# Fitting a minibinder to a Bacteroidota DNA-binding protein

The surface covered on this Bacteroidota DNA-binding protein has two parts: an exposed strand edge and, beside it, a hydrophobic patch of helices rimmed with arginines. An 88-residue minibinder lies across both. All the structures and binding effects described here come from computation, not from measurement.

Target sequence: MGKETICVIDRSDLVSMLSELYEGRFDGREVDSHTATQILGISKSTLDRWIDRNLIRVSNAGEKRVERKFDLAYLFSLDVRQIKQQYRMLNK

Starting binder: SEAKREFRRALETAAEYAKQAKSPEELFDMVMEYAFRNGANQDQAVKALAAIIAAVLEKFFGFEVEATIIEGEGDDNEYVFRIRPKSQ

Co-folded model of the target and the binder:
Amino acid sequence: MGKETICVIDRSDLVSMLSELYEGRFDGREVDSHTATQILGISKSTLDRWIDRNLIRVSNAGEKRVERKFDLAYLFSLDVRQIKQQYRMLNK
Amino acid sequence: SEAKREFRRALETAAEYAKQAKSPEELFDMVMEYAFRNGANQDQAVKALAAIIAAVLEKFFGFEVEATIIEGEGDDNEYVFRIRPKSQ
């Protein structure tokens, strides 16, 4: 009977792997605000507020008359819980 | 639990795409593109990746794999892979 190997991988390890895979395979891939809200699990108004407070980087910042774009790998690297805490501290 | 149901669905999706995929890289691309088109958030993308790992081990490396999720506080879940060679 073959031996069983048990491997345990936690969330942070998987997030790191996902970020590396996206950078290596989807380098330069950008998404719109709608997709960004889906990835982050937040509303559009929350996304806008976070951008206004410089809590999230927009890949095409400063470009006028174009929709905001977000780097896909960057979005998956974000700690959404930490951003929520930072936002609360700014709005005391 | 919702986390267990979500992971089970992710495993089923990855296994279904594995029937078509010709490489681990193609399987990753297929599963992640499906996830994005269906509005996956970060937690769901993590489950998709864990499911892809299990499917890769089974399809491309010939192992028997049982993948389960252990829920932690918040979304600090752990993914357990029990990996065995296929029957001798």
């Amino acid at each position: 009977m073959g031996k069983e190997t048990i491997c345990v991988i936690d969330r942070s390890d998987l997030v790191s792997m996902l970020s590396e895979l996206y950078e290596g395979r989807f380098d330069g891939r950008e998404v719109d605000s709608h997709t960004a809200t889906q990835i982050l699990g937040i509303s559009k108004s929350t996304l806008d507020r976070w951008i206004d407070r410089n809590l999230i980087r927009v890949s095409n910042a400063g470009e006028k008359r174009v929709e905001r774009k977000f780097d896909l790998a960057y979005l998956f690297s974000l700690d959404v819980r930490q951003i929520k805490q930072q936002y609360r501290m700014l709005n005391k | 639990s919702e986390a267990k149901r979500e992971f089970r669905r992710a495993l089923e999706t990855a296994a279904e795409y594995a029937k078509q995929a010709k490489s681990p890289e193609e399987l990753f691309d297929m599963v992640m593109e499906y996830a994005f088109r269906n509005g996956a958030n970060q937690d769901q993308a993590v489950k998709a990746l864990a499911a892809i790992i299990a499917a890769v081990l089974e399809k491309f490396f010939g192992f028997e794999v049982e993948a389960t999720i252990i829920e932690g506080e918040g979304d600090d879940n752990e993914y357990v892979f029990r990996i065995r060679p296929k029957s001798q």

The binder's second strand pairs with target residues T5 to I9. Its second and third helices cover target L14, L18, L21, Y22, L72 and F76, while its acidic side chains meet target R11, R25, R29 and R81. Mutations always refer to the binder. Each mutant is compared with the parent sequence, the best design up to that point.

## The strand edge and the helical patch

The binder is first altered by Y79→L and P85→F. Its predicted grip is thereby greatly loosened, and no reliable complex emerges. Y79 pairs its backbone with target I9 and rests against L14, whereas P85 only grazes target K3. Leucine may cover L14 less well than a ring, but either mutation could be responsible.

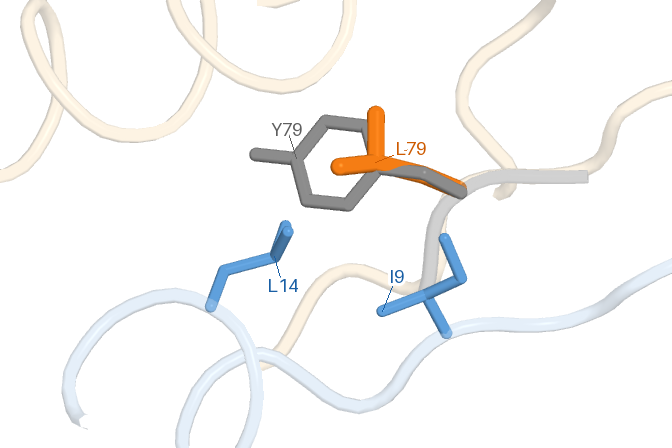
Y79→L beside target I9 and L14, with the old side chain gray, the new one orange and target residues blue. Here and below, any dashes link polar atoms that lie close in one sampled model; the description keeps to bonds found in a majority of the models.

The computed binding call for F36→L, L49→V and R84→I is a large loss, again without a trustworthy pose. In the parent, F36 lies on target Y22, L72 and F76, L49 on L14, M17, L18 and L21, and R84 forms a salt bridge with E4. Two hydrophobic side chains shrink and a charge disappears at once, so the blame cannot be assigned.

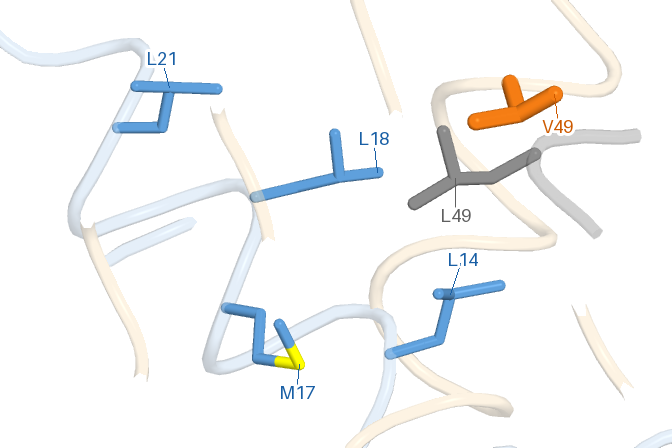
L49→V among target L14, M17, L18 and L21.

With G74→N and P85→I, the binder is expected to bind far less avidly than the parent sequence, and it cannot be placed with confidence. G74 merely brushes target R81, and P85 brushes K3, so contacts explain little. Glycine and proline both have unusual backbone preferences, and the binder's own shape may depend on them.

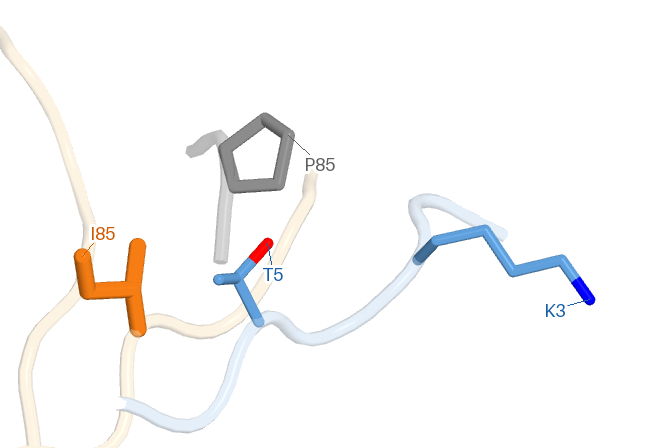
P85→I, laid onto the parent's pose, near target K3 and T5.

## The arginine rim and helix 2

Should the binder carry D29→V, A40→Q and D76→E, its predicted affinity holds about steady. V29 exchanges a salt bridge with target R25 for packing against it, E76 keeps the bridge to R81, and Q40 makes only glancing contacts. Binder F36 slips off target Y22 and F76 and onto T35. The rim seems to allow some rearrangement, but the parent stays.

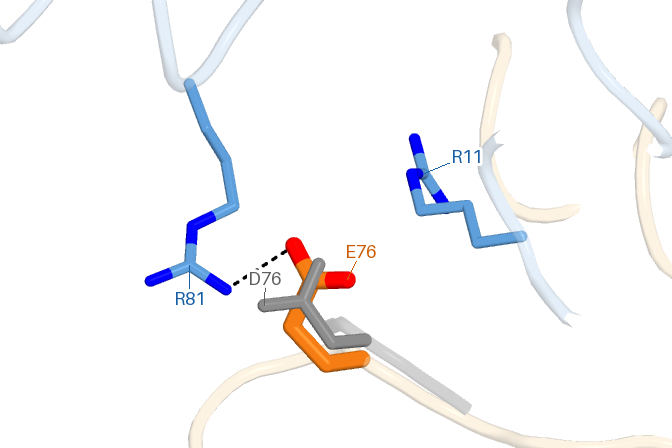
D76→E with target R11 and R81.

Next come E33→D, L49→M and E78→W. Together they hardly change modelled binding, and they are not kept. The shorter D33 loses the salt bridge to target R29. M49 gives up M17 but holds L14, L18 and L21, while W78 lies on V8 and D10 as the glutamate did. Binder M32 and A50 pick up target L18 and L14, respectively, which may offset the losses.

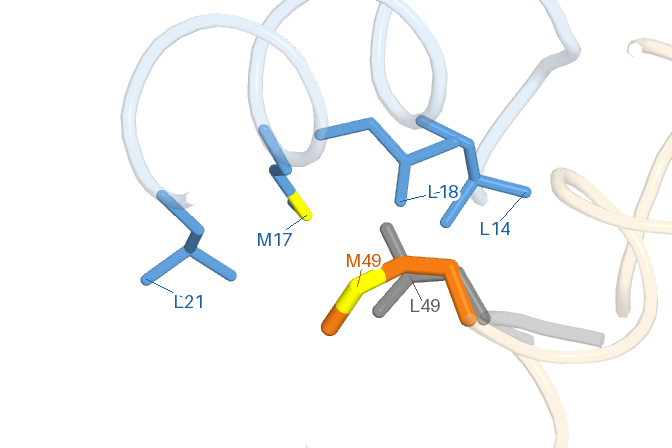
L49→M against target L14, M17, L18 and L21.

The binder is now altered by M32→Q, F36→L and A40→H. Its modelled grip is tightened, and this mutant becomes the parent sequence. M32 barely reached target L18 and Y22, but Q32 hydrogen-bonds to Y22 and packs against both Y22 and F26. L36 keeps L72 and F76 while releasing Y22, and H40 only skims I39. An amide suits a tyrosine, whose hydroxyl offers a polar partner at the edge of a hydrophobic surface. That is a plausible source of the gain, though it is not tested alone.

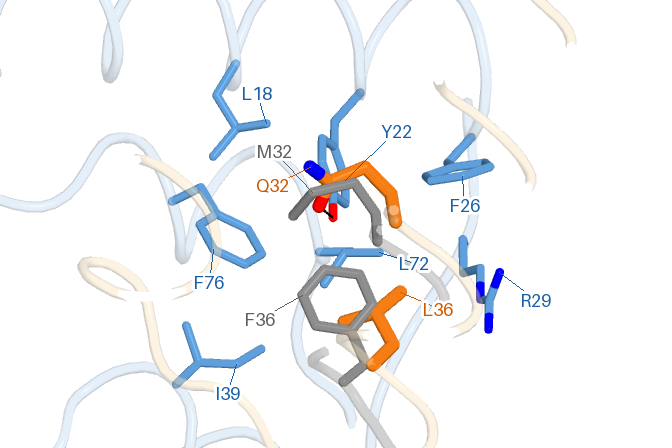
F36→L and M32→Q with target Y22, F26, L72 and F76.

## Strand 2 and the helical contacts

For E78→Y and S87→P, the predicted call is a large loss, with no dependable pose. E78 sits on target V8, and S87 has no lasting contact with the target. Since tryptophan at 78 was accommodated in an earlier mutant, bulk alone is an unconvincing explanation.

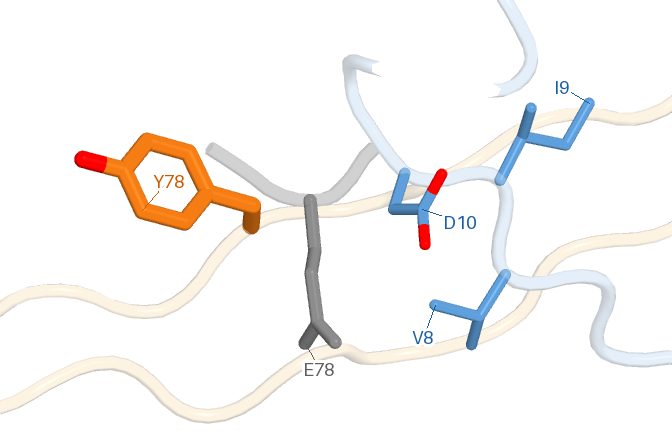
E78→Y, laid onto the parent's pose, beside target V8, I9 and D10.

The binder with F28→W and Q42→F should, by prediction, bind far less avidly than the parent, and no convincing complex forms. F28 nestles among target L18, L21, Y22, R25 and F26, where a larger ring may not fit. Q42 hydrogen-bonds to target R11 and to the backbone of F76, and a phenylalanine side chain can supply no such bonds.

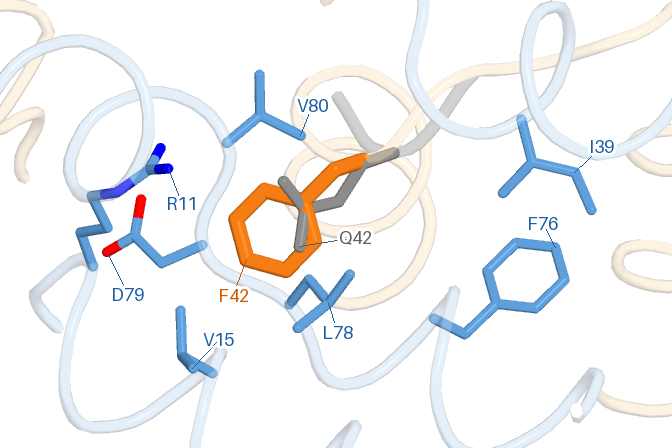
Q42→F near target R11, I39, F76 and L78.

If the binder carries Q32→M and N41→T, its computed affinity falls steeply and its placement becomes uncertain. Methionine cannot reproduce the hydrogen bond from Q32 to target Y22, and threonine changes the loop residue resting on target I39. The starting design docked with M32, so the reversion alone may not account for this.

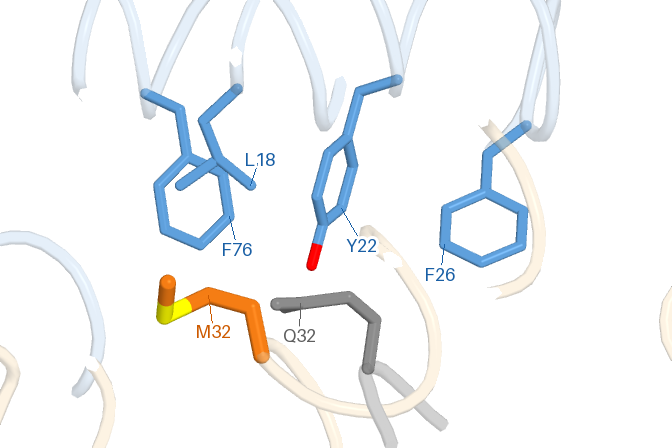
Q32→M, laid onto the parent's pose, with target L18, Y22, F26 and F76.

Let's talk about E25→R and F28→L. They hurt predicted binding badly. Binder E25 packed against target R25, but the new arginine makes no stable contact, perhaps because like charges repel. L28 retains only target L21, abandoning L18, Y22, R25 and F26, and binder Q32 loses its hydrogen bond to Y22. Leucine appears too small to span this site.

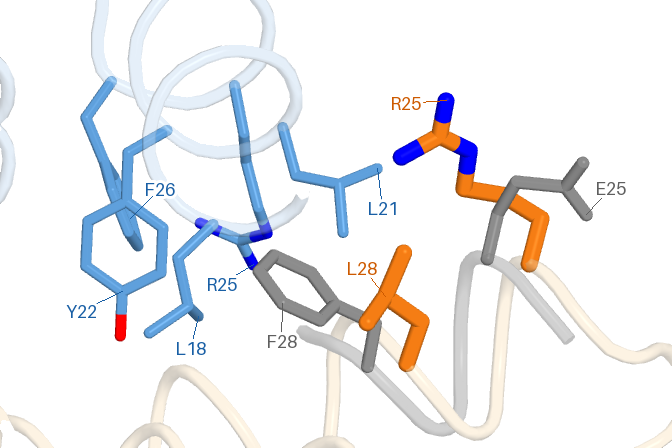
F28→L and E25→R facing target L18, L21, Y22, R25 and F26.

## The loops and the start of helix 3

The binder is altered by D76→S and N77→Y. Its predicted grip is loosened. S76 cannot keep the salt bridge to target R81. Y77 preserves the backbone bond to R11 and packs against both arginines, and binder D43 now bridges to R81. These additions evidently fall short, perhaps because binder F28, Q32 and V80 also shed packing contacts.

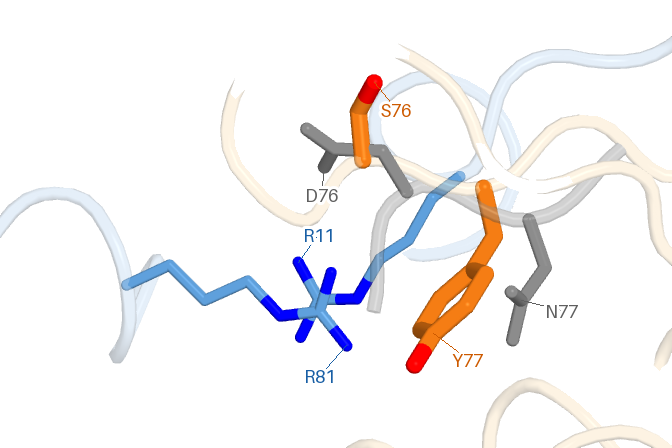
N77→Y and D76→S beside target R11 and R81.

The computed call on Q42→L, E78→D and R84→Q is a large loss, and the pose is no longer reliable. E78 and R84 lie along target V8 and E4, and both replacements are shorter. Leucine is close to glutamine in size but lacks the amide for bonding to target R11 and the F76 backbone. Both hydrophobic replacements of Q42 have accompanied a lost pose, which suggests the amide matters.

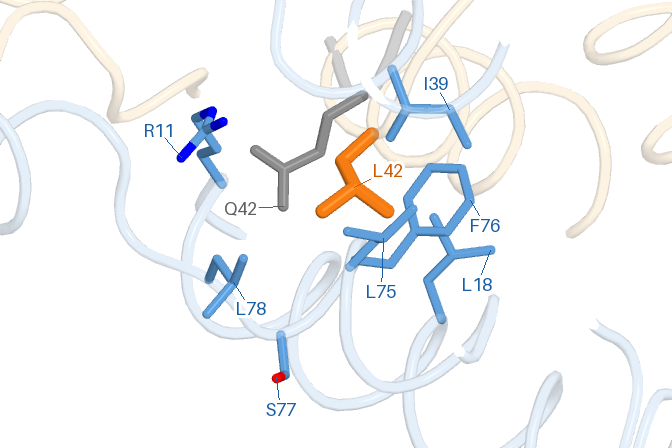
Q42→L, laid onto the parent's pose, near target R11, I39, F76 and L78.

With H40→A and S87→P, the binder is expected to bind more avidly than the parent sequence, and both mutations are carried forward. A40, the original residue, just brushes target Q38 and I39, and P87, like the serine, has no steady contact. Binder L36 does gain packing on target Y22, but the mutated residues' own contacts do not explain the improvement. The return of S87→P suggests that E78→Y, or the combination, caused the earlier loss.

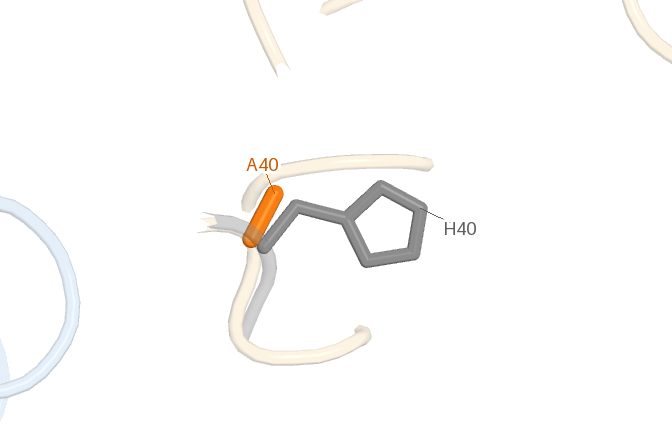
H40→A, with no target residue close enough to be drawn.

## Along the strand and back to helix 2

Should the binder carry F81→Y, I83→Y and R84→N, its predicted affinity drops sharply, leaving no credible pose. F81 and I83 pair their backbones with target C7 and T5, F81 also packs on I9, and R84 forms the salt bridge to E4. Added hydroxyls and bulk could disturb the strand pairing, and asparagine removes the charge.

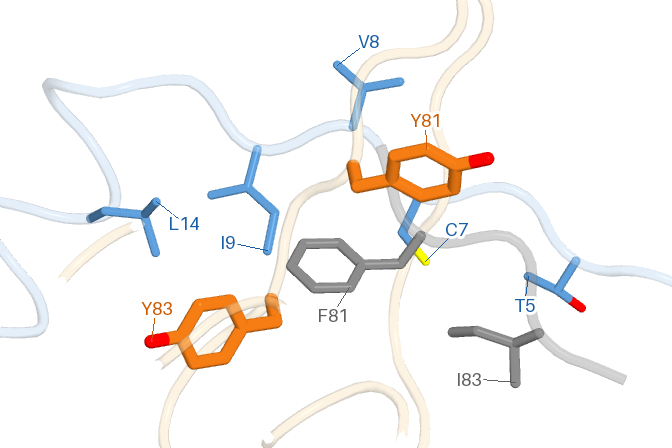
F81→Y and I83→Y, laid onto the parent's pose, along target T5, C7 and I9.

Now consider L36→F, I70→L and N77→D. They do considerable harm to modelled binding. Where L36 touched target Y22, L72 and F76, the ring touches only L72, and binder Q42 also loses its packing on F76. Position 70 stays clear of the target, and D77 retains the backbone bond to R11. Leucine seems the better fit in this background, although the other mutations may contribute.

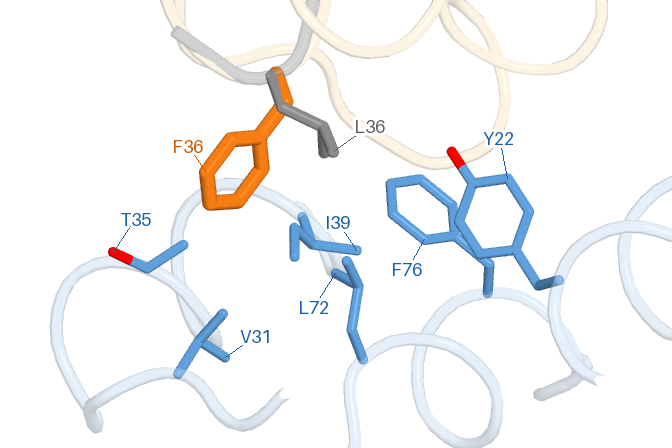
L36→F among target Y22, I39, L72 and F76.

The binder is altered by E33→I and E78→R. Its computed grip is much loosened. I33 still packs on target F26 but cannot form the salt bridge to R29. R78 lies on V8 and D10 as before, with no salt bridge to D10 despite the opposite charge. Binder L36 and L49 also lose target L72 and L21, respectively, so the helices may be seated less well.

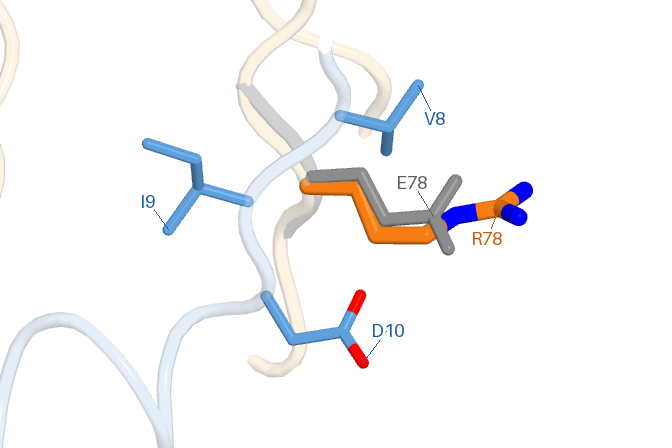
E78→R over target V8, I9 and D10.

The predicted binding call for E33→D and D75→Q is a loss. Aspartate keeps the charge but loses both target F26 and R29, presumably for lack of reach. D75 had a backbone hydrogen bond with target R11, which Q75 only grazes. E33→D appeared earlier in a neutral mutant, so its cost may depend on the surrounding mutations.

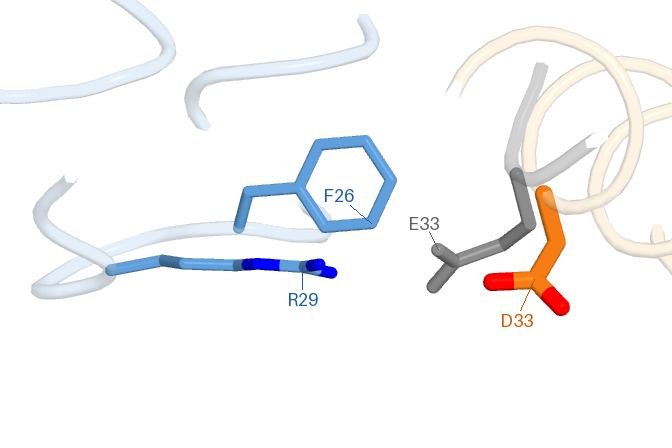
E33→D near target F26 and R29.

The binder with L36→Q, G39→H and R82→F is expected to bind far less avidly than the parent sequence. Q36 leaves target Y22, L72 and F76 for F26, which binder F28, Q32 and E33 all lose. H39 gives up glycine's faint contact with target Q38, while F82 adds I6 to its packing on E4. A polar amide probably suits the hydrophobic L72 and F76 surface poorly.

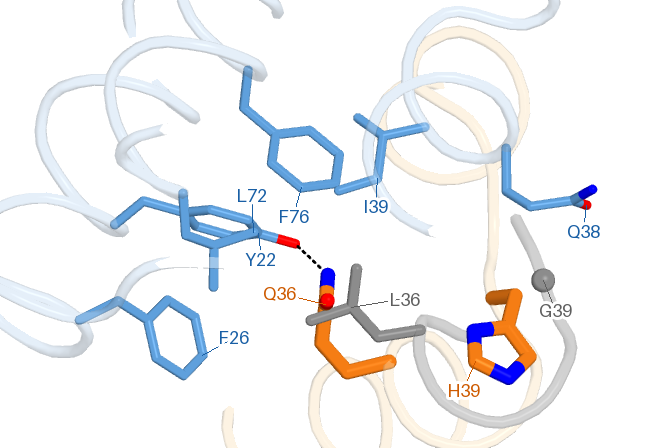
L36→Q and G39→H with target Y22, F26, Q38, L72 and F76.

## What the target asks of a binder

The best design overall carries M32→Q, F36→L and S87→P. It has a confidently modelled interface and is predicted to bind far better than the start.

Final binder: SEAKREFRRALETAAEYAKQAKSPEELFDMVQEYALRNGANQDQAVKALAAIIAAVLEKFFGFEVEATIIEGEGDDNEYVFRIRPKPQ

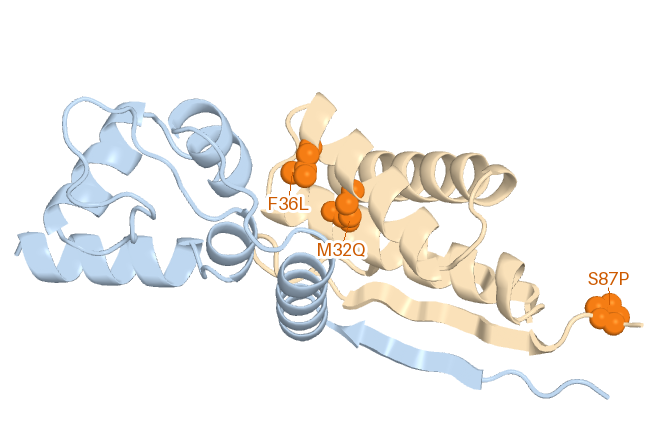
The final complex, with the target pale blue, the binder pale orange and side chains that differ from the start as orange spheres.

Every mutant combined several mutations, so preferences at single positions are inferences. On the helical patch, the predictions favor well-fitted hydrophobic side chains: phenylalanine at binder 28 between target L18 and F26, leucine at 36 on Y22, L72 and F76, and leucine or possibly methionine at 49 over L14, L18 and L21. Around these they favor glutamines, with Q32 bonding to target Y22, and Q42 to R11 and the F76 backbone.

At the rim, the models favor acids long enough to reach the arginines, notably binder E33 for target R29 and aspartate or glutamate at 76 for R81. Along the strand, they favor unbroken backbone pairing from binder 77 to 83, with Y79 and F81 covering target L14 and I9, and R84 facing E4.

The changes to avoid, on these predictions, are resizing F28, making 36 polar or 42 hydrophobic, removing the acid at 33 or 76, and placing a positive charge opposite target R25. Binder G74 and P85 are also best left alone, although they hardly touch the target.